Interviewer: The target is a thioredoxin family protein from Microcella, possibly just one domain of it: MPEQITIEVVHIDECPNWAETAEDLRGLLAELGRDDLDVDVRRVTTGNEALAAGFAGSPTILIDGDDPFPHGEPTGELACRVYVTEAGLRGRPSREQLRALLAEHLGA

The starting design is a 75-residue minibinder: HRHVNAFMRLMEIFPEYPDNISDIFYEEFKGKLPETDIVEIGNHLLQMKDAFANGDEVRFETHKAKALKILAAND

Where do they meet?

Designer: On the target's loops, between P70 and R90. From the binder's helix 2, Y26 rests against target V84, G88 and L89. From helix 3, E35 touches target P70 and V84, T36 touches P70, N43 hydrogen-bonds to the V82 backbone, and L46 lies against C80 and V82. Every structure and outcome we discuss is computed, not measured.

Interviewer: Each round mutates the template, meaning the best design so far. What's the verdict on D23M?

Designer: Unfavorable: weaker predicted binding. The aspartate, on helix 2, only grazes target L89 and R90, and with methionine the binder cannot be placed reliably. A negative charge near that arginine may help even without close contact.

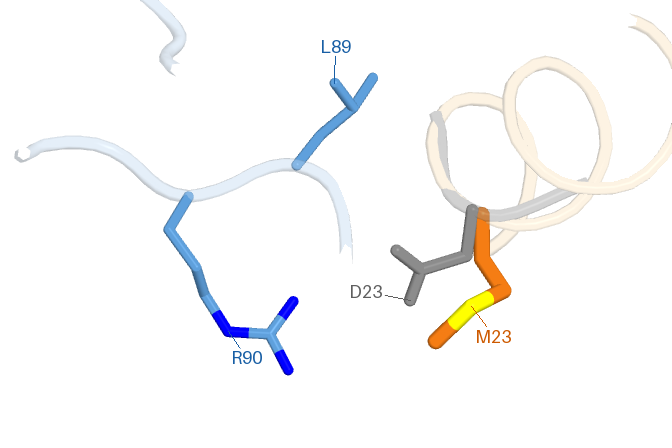
D23M near target L89 and R90, overlaid on the earlier pose, with the old side chain gray, the new one orange and target residues blue. The close-ups each come from a single predicted structure, whose polar contacts are dashed; the text counts only contacts that most of the models share.

Interviewer: What is the expected effect of I24L?

Designer: It is expected to enhance binding greatly, and it becomes the template. Neither residue at this helix 2 position keeps contact with the target, but binder V39 now meets target V82. Leucine generally suits helices better than isoleucine, so it may settle the fold and help indirectly.

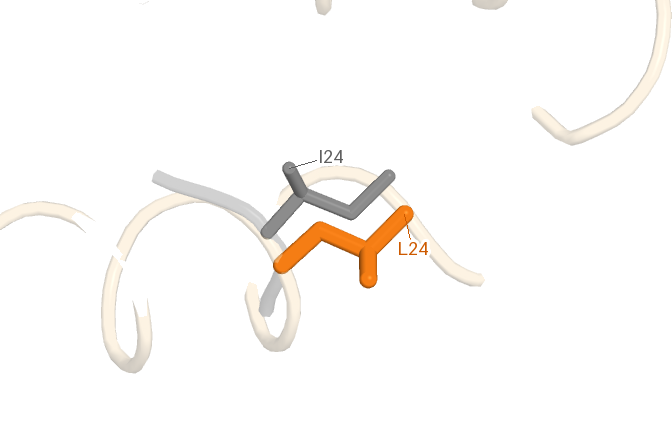
I24L, with no target residue close enough to draw.

Interviewer: Would skipping T36A mean missing a better binder?

Designer: No, predicted binding declines. The threonine on helix 3 leans against target P70, and alanine loses that contact, probably because it is too short to reach the proline ring.

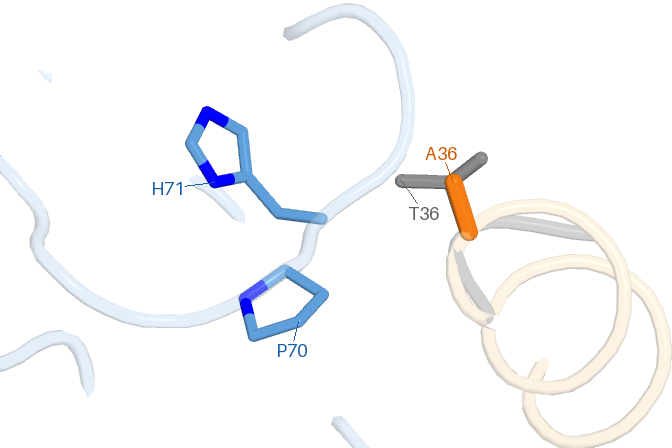
T36A with target P70 and H71.

Interviewer: How would V39Y change the interaction?

Designer: It is predicted to weaken it sharply. The valine on helix 3 fits against target P70 and V82, whereas the tyrosine variant has no dependable docked position. I infer that the space suits a compact hydrophobic group and cannot take a large ring.

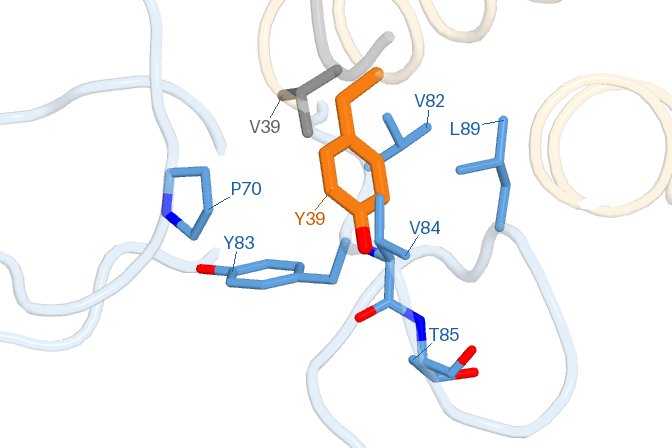
V39Y overlaid on the earlier pose, among target residues including P70, V82 and V84.

Interviewer: What's your best estimate for Y26M?

Designer: It weakens binding greatly, by this estimate. Tyrosine spreads across target V84, G88 and L89, and with methionine the binder's placement becomes uncertain. Methionine is hydrophobic too, but a flexible chain may be a poor substitute for a flat ring over this patch.

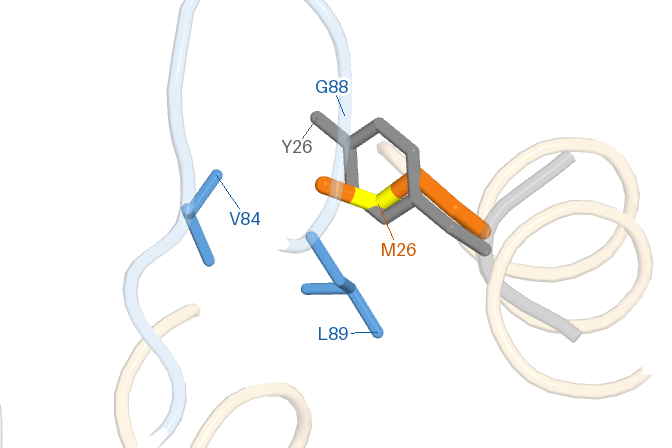
Y26M with target V84, G88 and L89.

Interviewer: What's the verdict on K64S?

Designer: Strongly unfavorable: much weaker predicted binding. The position is on helix 4, and neither lysine nor serine holds any contact with the target, so the interface doesn't explain it. Serine might make the helix less stable, but that is a guess.

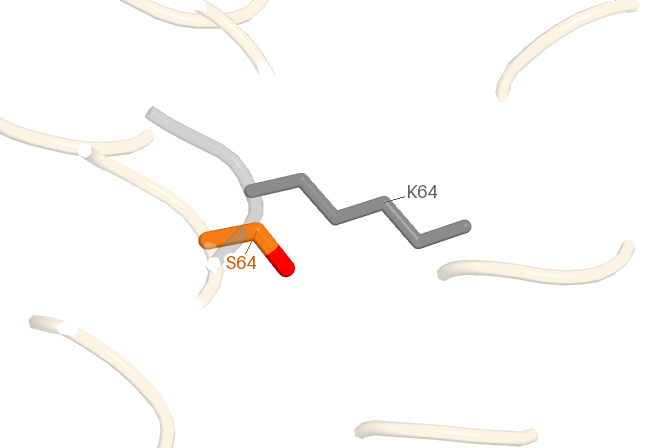
K64S, with no target residue within drawing distance.

Interviewer: In short, what should Y26S do?

Designer: It is expected to diminish binding severely. Serine is small and polar, with little to offer target V84, G88 and L89, and no reliable complex emerges. Taken with the methionine result, this suggests that the ring matters, since neither a hydroxyl nor a greasy chain replaces it.

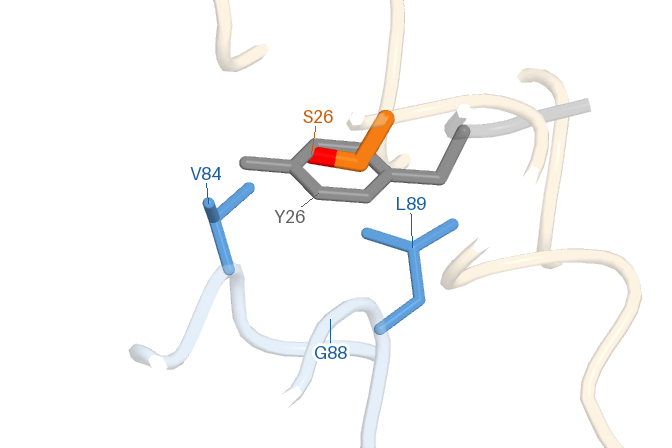
Y26S overlaid on the earlier pose, with target V84, G88 and L89.

Interviewer: Would leaving out Q47K cost us a better binder?

Designer: No, predicted binding falls steeply. The glutamine on helix 3 hydrogen-bonds to target E77. Lysine forms a salt bridge with E77 and lies against it and A79, which sounds attractive. But other contacts shift: binder T36 makes a backbone hydrogen bond to target H71, and binder V39 leaves target V82 for H71 and V84. The new charge pair may come at the price of a poorer overall fit.

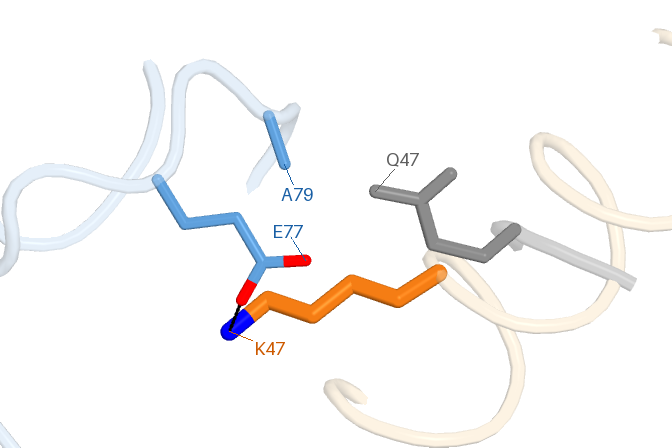
Q47K with target E77 and A79.

Interviewer: How would L46A affect the interaction?

Designer: It should weaken it greatly, according to the prediction. The leucine on helix 3 covers target C80 and V82, and with alanine there is no trustworthy arrangement of the pair. Trimming it to a methyl group probably removes a hydrophobic anchor.

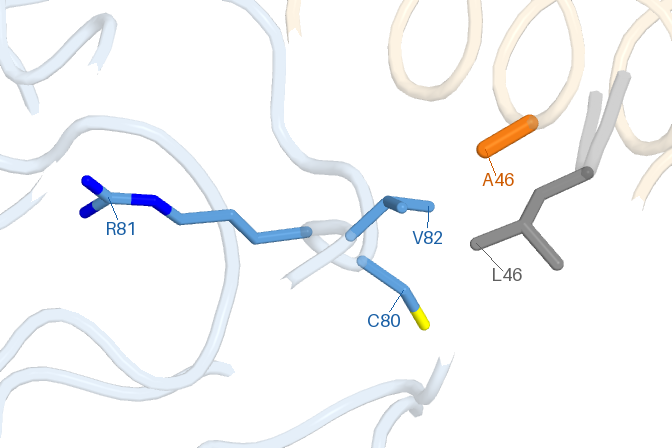
L46A with target C80, R81 and V82.

Interviewer: Does E40N strengthen, weaken or preserve binding?

Designer: It strengthens it, by this estimate, and joins I24L in the template. The glutamate on helix 3 only brushes target G72, while asparagine hydrogen-bonds to that glycine's backbone. Binder L46 also gains contact with target R81. A short, neutral amide seems well matched to the exposed backbone of this loop.

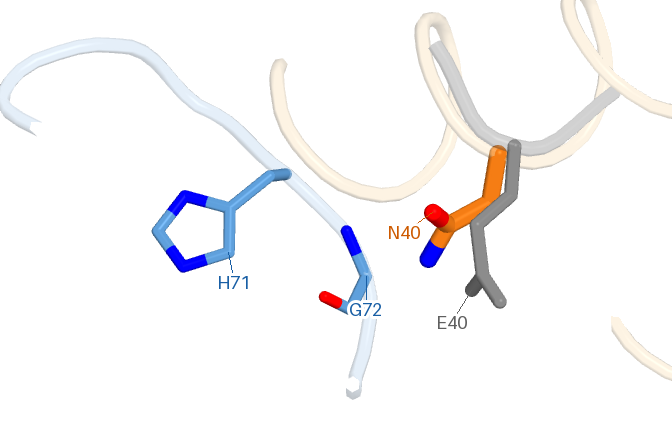
E40N with target H71 and G72.

Interviewer: What's the verdict on I38L?

Designer: Very unfavorable: far weaker predicted binding. The isoleucine on helix 3 lightly touches target V84 and L89. Leucine keeps just the faint L89 contact, and binder L46 loses target R81. Those changes seem small for such a drop, though the different branching may alter how the helix sits. The same swap that helps at 24 hurts here.

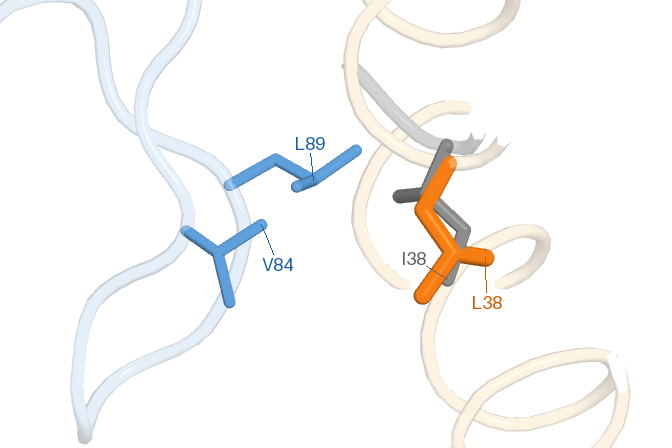
I38L with target V84 and L89.

Interviewer: What effect do you expect from D23I?

Designer: It is expected to diminish binding greatly. In the current template the aspartate forms a salt bridge with target R90. Isoleucine cannot do that, and the docking becomes uncertain. Both hydrophobic replacements at 23 fare worse, which supports a role for the charge.

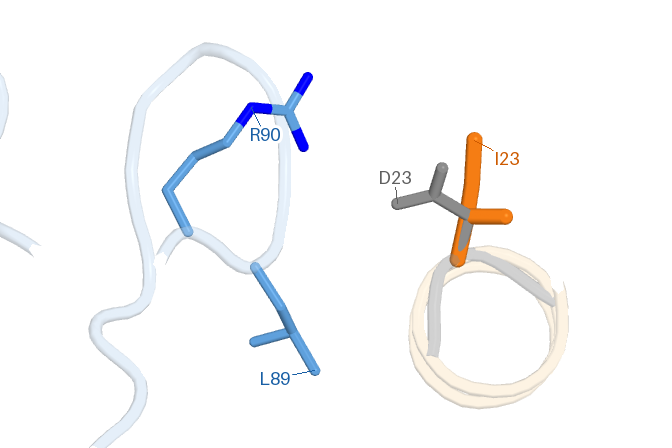
D23I overlaid on the earlier pose, with target L89 and R90.

Interviewer: Would passing over Q47E mean missing a better binder?

Designer: No, predicted binding drops heavily. Glutamine's hydrogen bond to target E77 disappears, the glutamate merely skims target A79, and binder L46 loses target R81. Repulsion from E77 is plausible, but charge matching can't be the whole story, since lysine also does badly. The neutral amide appears to hold E77 without disturbing the other contacts.

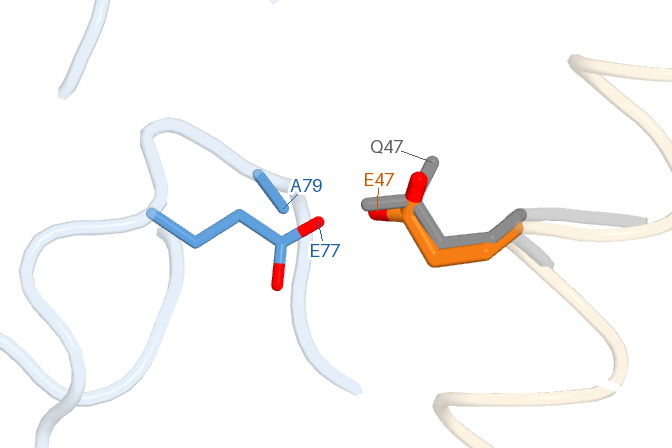
Q47E with target E77 and A79.

Interviewer: How would S22L change the interaction?

Designer: It is predicted to strengthen it, so the template now carries I24L/E40N/S22L. The serine on helix 2 hardly reaches target L89, whereas leucine settles against target V82. That probably extends the hydrophobic cover that binder V39 and L46 already give this valine.

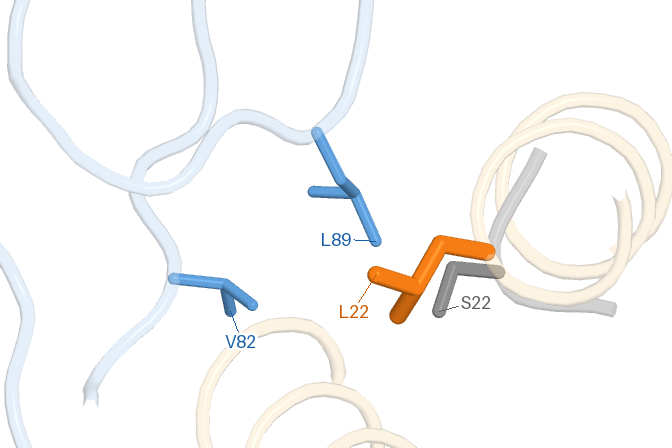
S22L with target V82 and L89.

Interviewer: What's your estimate for N43W?

Designer: It weakens binding substantially, by this estimate. Asparagine lies against target R81 and hydrogen-bonds to the V82 backbone. Tryptophan instead contacts target E77 and A79 and bonds to the C80 backbone. Meanwhile binder L22 and V39 both lose target V82, and binder L46 loses R81. The bulky ring seems to find new partners by displacing the center of the interface.

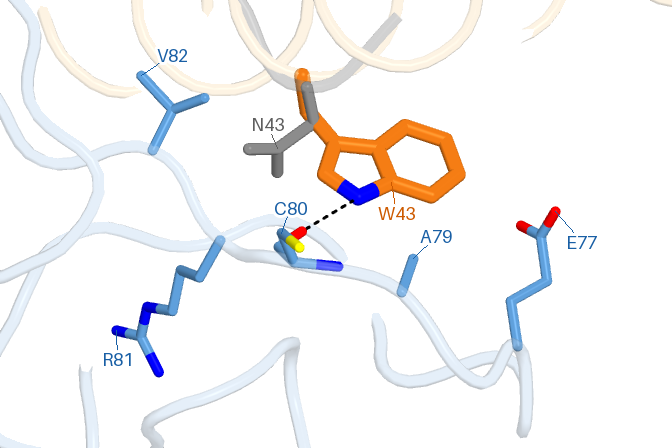
N43W with target E77, A79, C80, R81 and V82.

Interviewer: What's the verdict on L46K?

Designer: Unfavorable: weaker predicted binding. Leucine touches target C80, R81 and V82, but lysine retains only C80, and binder L22 also comes away from V82. Lysine's carbon chain may partly stand in for leucine, which would explain why it suffers less than alanine, but its charge seems ill suited to a hydrophobic patch beside an arginine.

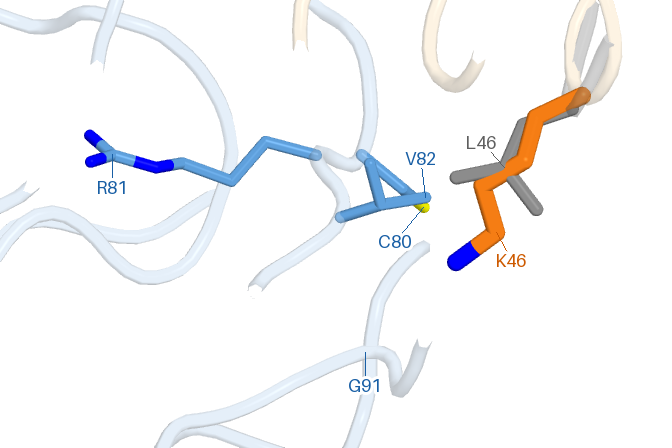
L46K with target C80, R81, V82 and G91.

Interviewer: Which design comes out best overall?

Designer: The one carrying S22L/I24L/E40N. It is predicted to bind far better than the start, and its interface is modelled with confidence. Its sequence is: HRHVNAFMRLMEIFPEYPDNILDLFYEEFKGKLPETDIVNIGNHLLQMKDAFANGDEVRFETHKAKALKILAAND

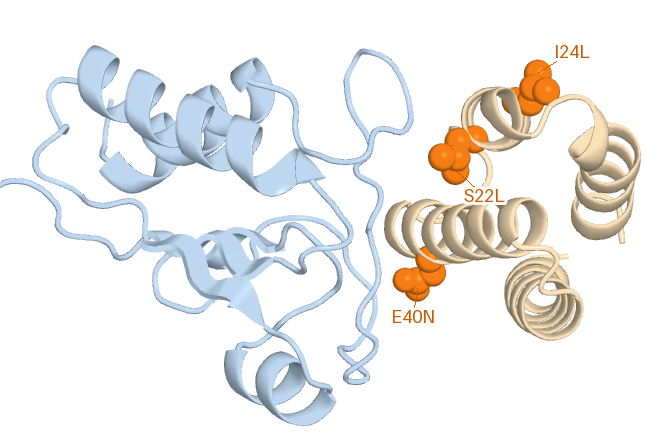
The final complex, with the target pale blue, the binder pale orange and the side chains that differ from the start as orange spheres.

Interviewer: So what does this target want from a binder?

Designer: The predictions favor a close-fitting hydrophobic center. Target V82 is covered by binder leucines at 22 and 46 and a compact valine at 39, with L46 also reaching C80 and R81. Target V84, G88 and L89 favor the ring of binder Y26, while binder F25 and I38 also lie against L89. Target P70 is met by binder E35, T36 and V39.

Around that center, they favor neutral amides on the binder: N40 for the target's G72 backbone, N43 for its V82 backbone and Q47 for E77. The charge pair to keep is binder D23 with target R90. Away from the contact surface, they prefer binder L24 and K64, possibly for the sake of the fold.

They disfavor large rings at binder positions 39 and 43, trimming 26, 36 or 46, methionine at 26, leucine at 38, a hydrophobic residue at 23, lysine at 46 and either charge at 47. New contacts appear to pay off only when the fit around target V82 survives.